User: The target is a DM10 domain-containing protein.

Target sequence: MELGAILGLYGRMVAMTEARDYAMSFLRDHAVFAIFRRTAETPLYRIEKRPSLRNKQGQYALIGAEGQVLKRGHELAQVLRVIERKLIRAVD

Starting antibody Fv, numbered sequentially along each chain: VH: EVQLQQSGAEIVRSGASVKLSCAASGFTFTALFFHWVKQRPEQGLEWIGWIFPGFDSIAYAPKFQGKATMTADTSSNTAYLQLSRLTSEDTAVYFCNGQLNLSSRSVGSYWGQGTTLTVSS VL: DVLMTQTPLSLPVSLGDQASISCRSSQSLPDGLGFFTLEWYLQKPGQSPKLLIYKASNRFSGVPDRFSGSGSGTDFTLKISRVEAEDLGVYYCFQSRDIRGTFGGGTKLEIK

Computed backbone of the complex, before any changes:
């Protein structure tokens, strides 16, 4: 269910030529889905899940290309919406 | 060298339930998609669903909603398939497949040996 | 659901022949940049299926170069340039574009 939302967004980004590669990373304390505009570049976005933060600022984070936290939240949709809004802007 | 070892053959009465297992080794368990695939005697492959422990994610084929329940146990690196209210139509070989899909440019595919389930009346 | 239609159902050949197997999807499938794409599998008698082609056209590790996959959108083809005895079995296409997978009906490659 969660992964389906990420993969759906990534698929739309590929169709819009806003992404060309992805990578996933699984560590003891978190998981990351990285989205790349072009292969072998710094990731455009990292979608991070840290279960230990579930009862604090929220377990989901969106991290930008410069390593900055663009959004943190308790629900995956909150962080994905940041990307979705930027895709709308890119079309305009 | 990912290896998937499935549980042994089962003979189970109609109406009962069964739980099949697929033990994974040789790679990080949470990085694999575990697909379950059914093959009735002399018939083609049917996709049941996948479970991805890395994101606690599951997808089922509509035909198997309510029939199949997939679970995963990260402490034992084992994926499970439970089949309920068994009928003769559930008599089949059940395969697990571990899919490694860490980037858009590569894939890993690892198959268990299959488990034969026979449902007796 | 995405329906996968595979033709022919049976493909009798002589060793050394070219073989061509077709798979058509009811909906367009993503190209090789997507997460879920078109795959081809071979199942030999009494064995588990084995991956041959992933992301429509890439040969999996250890697959001989006589196998090639092509196609995009809704039409996909697997070709074997010179059939060998070890190539006999049932070939399946598989897709999972909308998180739910579907196999084609299978094509049995067999000796005339």
């Amino acid at each position: 269910m969660e992964l389906g939302a990420i993969l759906g967004l990534y698929g739309r980004m590929v169709a819009m030529t806003e992404a060309r590669d992805y990578a996933m990373s699984f560590l003891r304390d978190h998981a990351v889905f990285a989205i790349f505009r072009r292969t072998a570049e710094t990731p455009l976005y990292r979608i991070e899940k840290r279960p230990s933060l579930r009862n604090k600022q929220g377990q989901y984070a969106l991290i930008g290309a410069e390593g900055q936290v663009l959004k943190r939240g308790h629900e995956l949709a909150q962080v994905l919406r940041v990307i979705e809004r930027k895709l709308i802007r890119a079309v305009d | 060298e990912v290896q998937l070892q499935q549980s042994g053959a089962e003979i189970v009465r109609s109406g009962a339930s069964v739980k099949l297992s697929c033990a994974a080794s040789g790679f990080t368990f949470t990085a694999l998609f575990f697909h379950w695939v059914k093959q009735r005697p002399e018939q083609g492959l049917e996709w049941i669903g996948w479970i991805f422990p890395g994101f606690d994610s599951i997808a089922y084929a509509p035909k198997f909603q309510g029939k199949a329940t997939m679970t995963a146990d990260t402490s034992s690196n084992t994926a499970y398939l439970q089949l309920s209210r068994l009928t003769s139509e559930d008599t089949a070989v059940y395969f697990c497949n571990g899919q490694l899909n860490l980037s858009s440019r590569s894939v890993g595919s690892y198959w268990g040996q299959g488990t034969t389930l026979t449902v007796s009346s | 659901d995405v329906l996968m239609t595979q033709t022919p159902l049976s493909l009798p050949v002589s060793l050394g022949d070219q073989a061509s197997i077709s798979c058509r999807s009811s909906q367009s499938l993503p190209d090789g940049l997507g997460f879920f794409t078109l795959e081809w599998y071979l199942q030999k008698p009494g064995q588990s299926p084995k991956l041959l082609i992933y992301k429509a056209s890439n040969r999996f590790s250890g697959v001989p170069d006589r196998f090639s996959g092509s196609g995009s959108g809704t039409d996909f083809t697997l070709k074997i340039s010179r059939v060998e005895a070890e190539d006999l079995g049932v070939y399946y296409c598989f897709q999972s574009r909308d998180i739910r997978g579907t196999f084609g009906g299978g094509t049995k490659l067999e000796i005339k």

Expert: All structures and effects on binding here are computed predictions rather than measurements.

User: In heavy-chain CDR3, H:Leu102 pairs backbones with the target's Met24 and rests on Phe26, while H:Arg105 hydrogen-bonds to Thr39. Is H:L102W/H:R105H predicted to improve binding?

Expert: No, it is a regression, with no reliable pose. Tryptophan may crowd the backbone pairing, or histidine may fall short of Thr39.

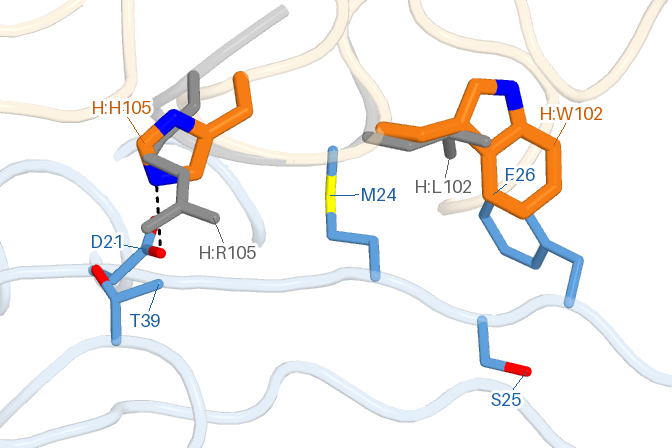
H:L102W/H:R105H near Met24, Phe26 and Thr39, with old side chains gray, new ones orange and target residues blue. Only one of the repeated predictions is pictured each time, with dashes for its possible hydrogen bonds; the text counts only contacts that most of the models share.

User: H:Ser104 hydrogen-bonds to Asp21 and touches Tyr22; L:Ile99 grazes Gly4. How would H:S104G/L:I99T fare?

Expert: Likely worse than the reference, and its placement is uncertain. Glycine may make the loop too flexible.

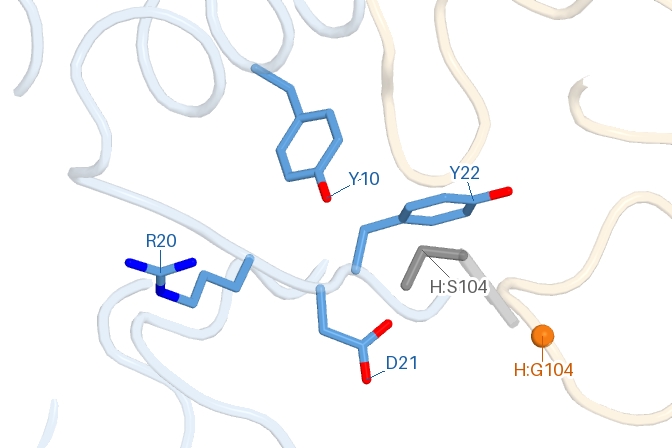
H:S104G overlaid on the reference pose, near Asp21 and Tyr22.

User: L:Phe35 lies against Leu7, Tyr22 and Met24. With H:Leu102 also changed, is H:L102Q/L:F35T a stronger or weaker binder?

Expert: Weaker, by prediction, with no dependable pose. Both edits put polar groups against a greasy surface, probably sacrificing hydrophobic packing.

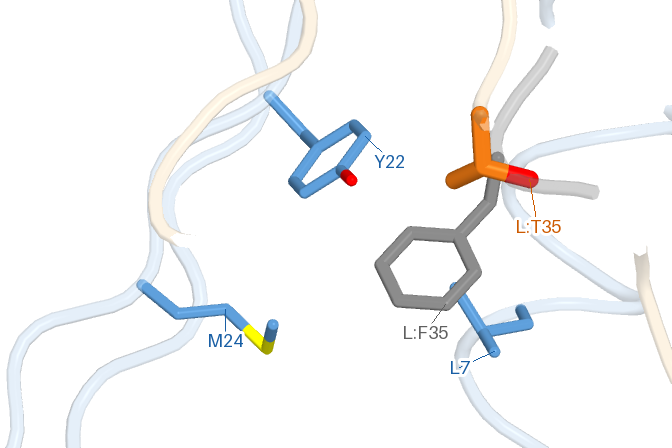
L:F35T near Leu7, Tyr22 and Met24.

User: H:Ser103's backbone hydrogen-bonds to Tyr22, and L:Phe36 touches Leu7. Does H:S103K/L:F36I improve binding?

Expert: No, modelled binding declines and the pose is unresolved. Lysine may be too long here, or isoleucine may cover Leu7 poorly.

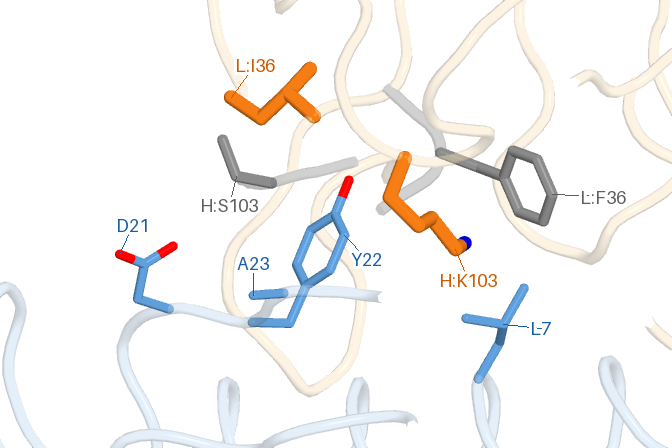
H:S103K/L:F36I overlaid on the reference pose, near Leu7, Tyr22 and Ala23.

User: H:Asn101 also hydrogen-bonds to Tyr22. How would H:N101I/H:L102F/H:S103G do, rewriting that whole stretch?

Expert: Likely worse, without a trustworthy pose. Losing asparagine's polar group, adding a ring or loosening the backbone could each disturb the fit along the target's strand.

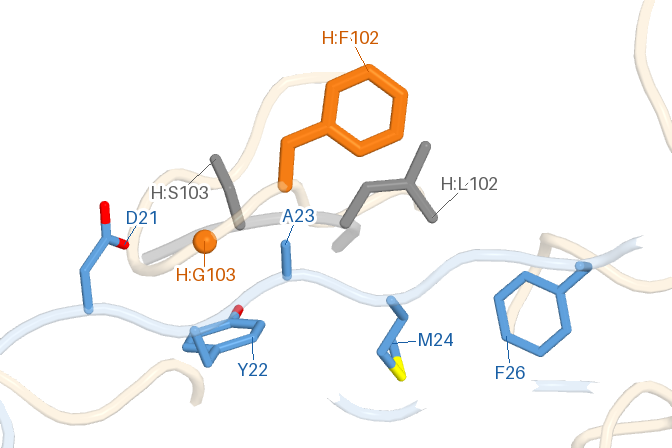
H:L102F/H:S103G overlaid on the reference pose, near Tyr22, Met24 and Phe26.

User: H:Ile58 brushes Met1, and H:Arg105 reaches Thr39. Is H:I58L/H:R105G stronger or weaker?

Expert: It is predicted weaker, and no clear pose emerges. Glycine cannot replace arginine's long polar reach, which may explain the loss.

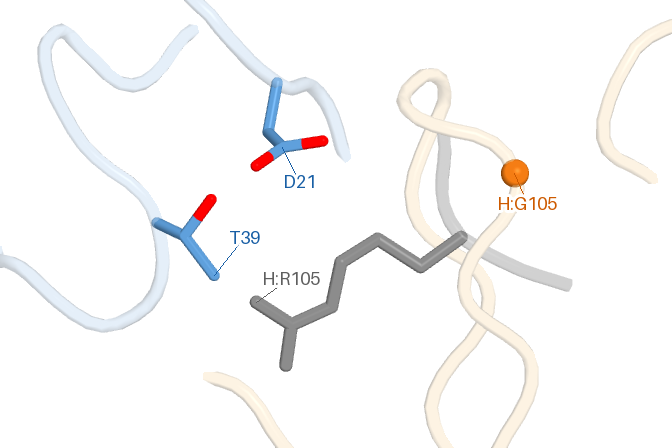
H:R105G near Asp21 and Thr39.

User: In heavy-chain CDR2, H:Phe52 nestles against Leu3, Met24 and Phe26, while H:Gly54 skims Phe26. Is H:F52Y/H:G54Q an improvement?

Expert: No, a predicted regression, with uncertain placement. The hydroxyl may be unwelcome among nonpolar residues, and glutamine may not fit the turn.

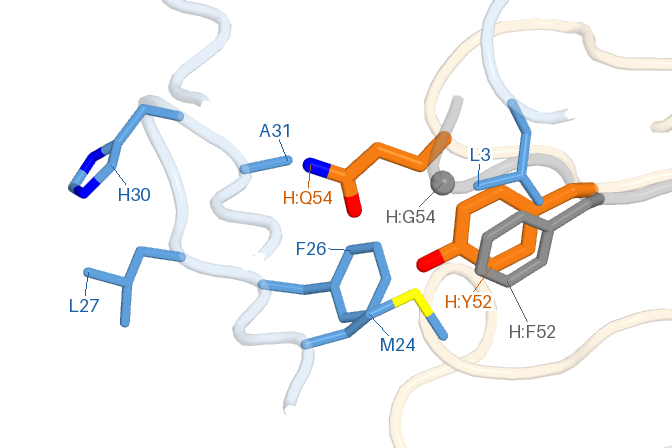
H:F52Y/H:G54Q overlaid on the reference pose, near Leu3, Met24 and Phe26.

User: In light-chain CDR1, L:Gly32 has no consistent contact; L:Leu33 touches Arg20 and hydrogen-bonds to Tyr10 through its backbone. How would L:G32V/L:L33N fare?

Expert: Likely better, so it becomes the reference. L:Asn33 keeps both contacts, and L:Val32 adds none. Elsewhere, H:Phe55 gains Glu2, H:Ser57 packs against Leu3 and H:Asn101 adds a backbone bond to Tyr22, while H:Ser104 loses one to Asp21. Asparagine may suit these polar neighbors, but the contacts don't clearly explain the gain.

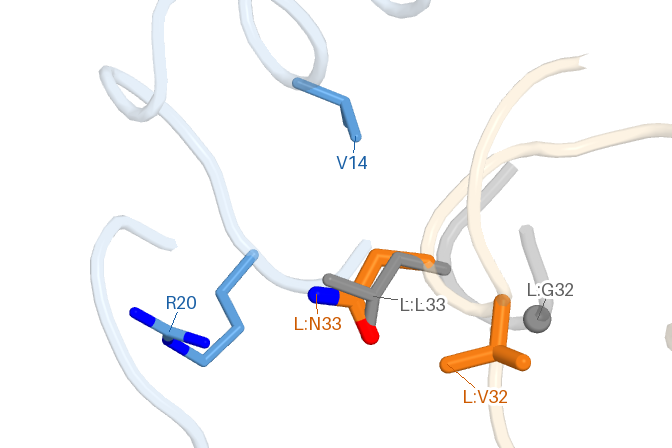
L:G32V/L:L33N near Val14 and Arg20.

User: H:Phe52 still sits against Leu3, Met24 and Phe26, with H:Ile58 just reaching Met1. Is H:F52Y/H:I58L stronger or weaker than the new reference?

Expert: Much weaker in the prediction, with no settled pose. Burying a hydroxyl is again a plausible cost, though leucine could contribute.

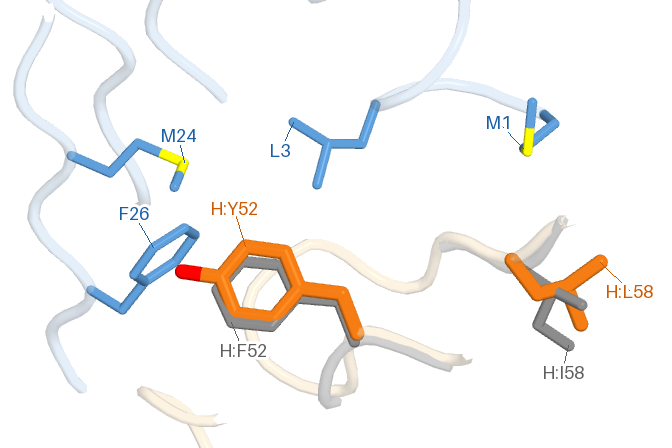
H:F52Y/H:I58L overlaid on the reference pose, near Met1, Leu3, Met24 and Phe26.

User: H:Ser57 touches Leu3, and H:Ala59 touches Met1. Does H:S57N/H:A59S improve binding?

Expert: No, computed binding worsens and the pose is unreliable. The target's N-terminus may leave little room for larger polar side chains.

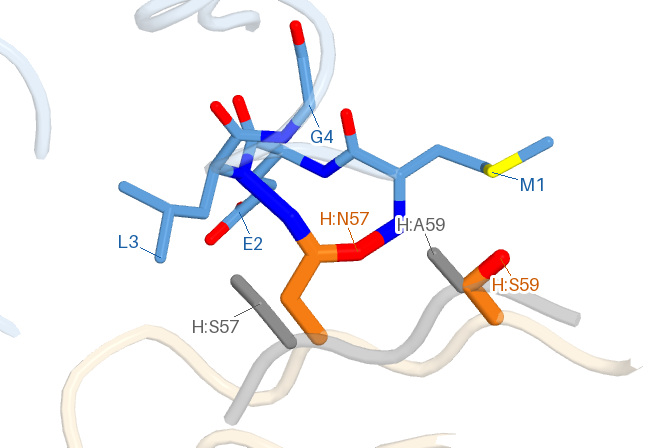
H:S57N/H:A59S near Met1, Glu2 and Leu3.

User: H:Phe55 contacts Glu2, Leu3, Ile6, Phe26 and Ala31, next to H:Gly54 at the edge of Phe26. How would H:G54D/H:F55Y do?

Expert: Likely far worse, with no credible pose. Adding a charge and a hydroxyl to this mostly hydrophobic patch probably makes it costly to bury.

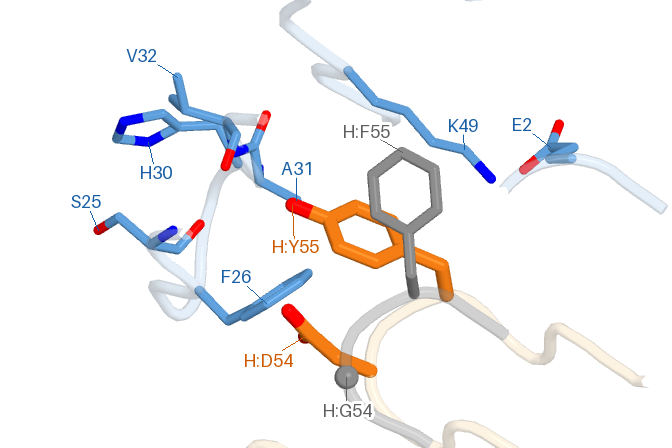
H:G54D/H:F55Y overlaid on the reference pose, near Glu2, Phe26 and Ala31.

User: H:Thr30 has no lasting contact, H:Phe52 meets Leu3, Met24 and Phe26, and L:Phe36 meets Leu7. Is H:T30R/H:F52Y/L:F36E stronger or weaker?

Expert: Far weaker, as modelled, and its position is unclear. Glutamate is a poor partner for Leu7. Every mutant carrying H:F52Y has lost, though never with that edit alone.

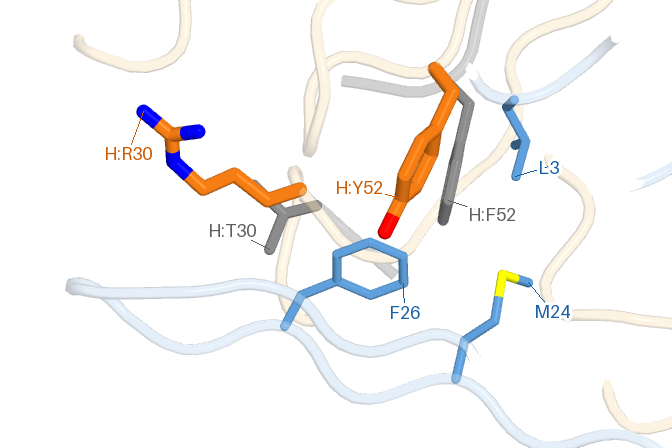
H:T30R/H:F52Y overlaid on the reference pose, near Leu3, Met24 and Phe26.

User: H:Ser104 now hydrogen-bonds to Asp21 and to Tyr22's backbone, while H:Thr30 remains unengaged. Is H:T30N/H:S104P an improvement?

Expert: Yes, a large predicted improvement, and both edits carry forward. H:Pro104 gives up those hydrogen bonds but still packs against Asp21 and Tyr22, and H:Asn30 grazes Phe26. H:Ala31 gains Phe26, and H:Phe55 trades Glu2 for Val32 and Phe33. H:Asn101 and H:Ser103 lose backbone bonds to Tyr22. Since the glycine mutant lost, loop rigidity may matter more than serine's bonds, though neither edit is isolated.

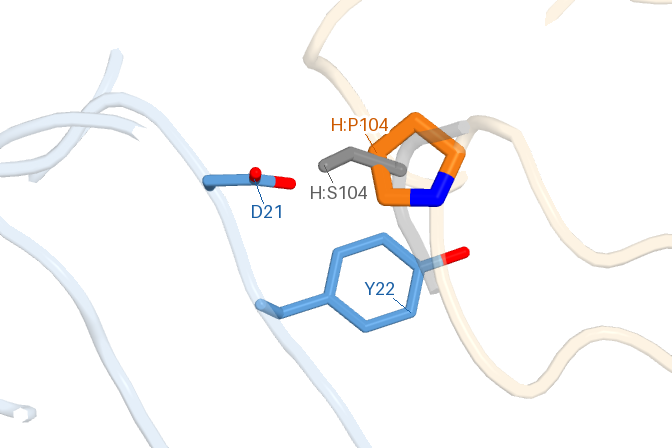
H:S104P near Asp21 and Tyr22.

User: H:Gly54 skims Phe26 and Ala31, H:Ser57 hydrogen-bonds to the backbone of Glu2 and Leu3, and L:Phe36 touches Leu7. How would H:G54S/H:S57D/L:F36L fare?

Expert: Likely far worse than the reference, with no firm pose. Aspartate could repel Glu2, although the asparagine mutant's loss suggests size matters too. The turn may also need its glycine.

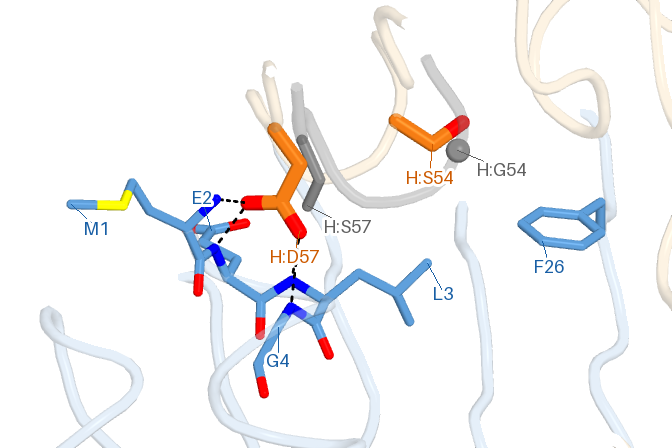
H:G54S/H:S57D near Glu2, Leu3 and Phe26.

User: H:Ser103 lightly touches Tyr22 and Ala23; L:Pro30 and L:Ile99 have no persistent contacts. Is H:S103T/L:P30L/L:I99L stronger or weaker?

Expert: Stronger, by prediction, so it becomes the reference. H:Thr103 packs against Ala23 and L:Leu99 against Leu7, while L:Leu30 stays unengaged. H:Asn30 settles onto Phe26, L:Val32 reaches Gly11, and L:Asn33 gains a hydrogen bond to Tyr10. H:Phe33 loses Met24, and H:Phe55 loses Leu3 and Lys49. Modest additions of nonpolar surface may fill gaps, but no single edit can take the credit.

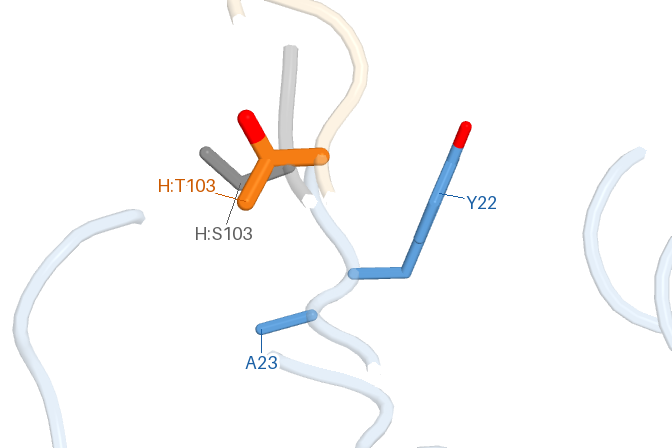
H:S103T near Tyr22 and Ala23.

User: Which design is best overall, and what does this target want?

Expert: The best carries H:T30N/H:S103T/H:S104P/L:P30L/L:G32V/L:L33N/L:I99L. It is predicted to bind far better than the start, with a moderately confident interface.

Its sequence: VH: EVQLQQSGAEIVRSGASVKLSCAASGFTFNALFFHWVKQRPEQGLEWIGWIFPGFDSIAYAPKFQGKATMTADTSSNTAYLQLSRLTSEDTAVYFCNGQLNLTPRSVGSYWGQGTTLTVSS VL: DVLMTQTPLSLPVSLGDQASISCRSSQSLLDVNGFFTLEWYLQKPGQSPKLLIYKASNRFSGVPDRFSGSGSGTDFTLKISRVEAEDLGVYYCFQSRDLRGTFGGGTKLEIK

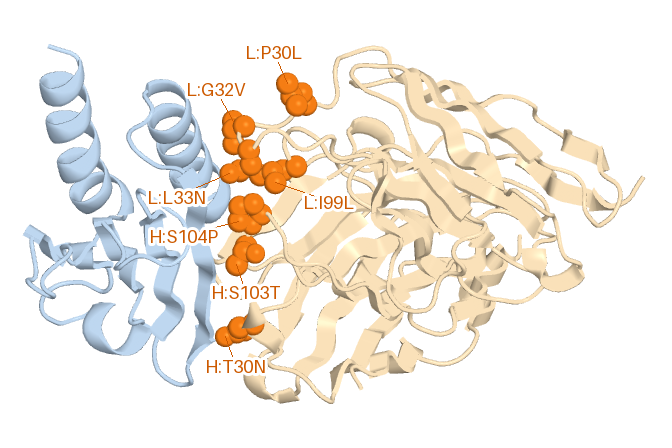
The final complex, with the target pale blue, the binder pale orange and changed side chains as orange spheres.

The predictions favor covering the target's hydrophobic patch around Leu3, Ile6, Met24 and Phe26 with H:Phe33, H:Phe52 and H:Phe55, while H:Gly54 and H:Ser57 stay small. Along the target's strand, they favor H:Leu102 pairing backbones with Met24, compact H:Thr103 on Ala23, rigid H:Pro104 on Tyr22, and positive H:Arg105, which now forms a salt bridge with Asp21. On the helix, nonpolar L:Leu99 and L:Val32 cover Leu7 and Gly11, while polar L:Asn33 hydrogen-bonds to Tyr10 and Arg20's backbone.

They disfavor hydroxyls or charges on the hydrophobic patch, aromatics at H:102, new glycines in heavy-chain CDR3, and replacing L:Phe35 or L:Phe36. Every mutant combines edits, so these preferences remain inferences.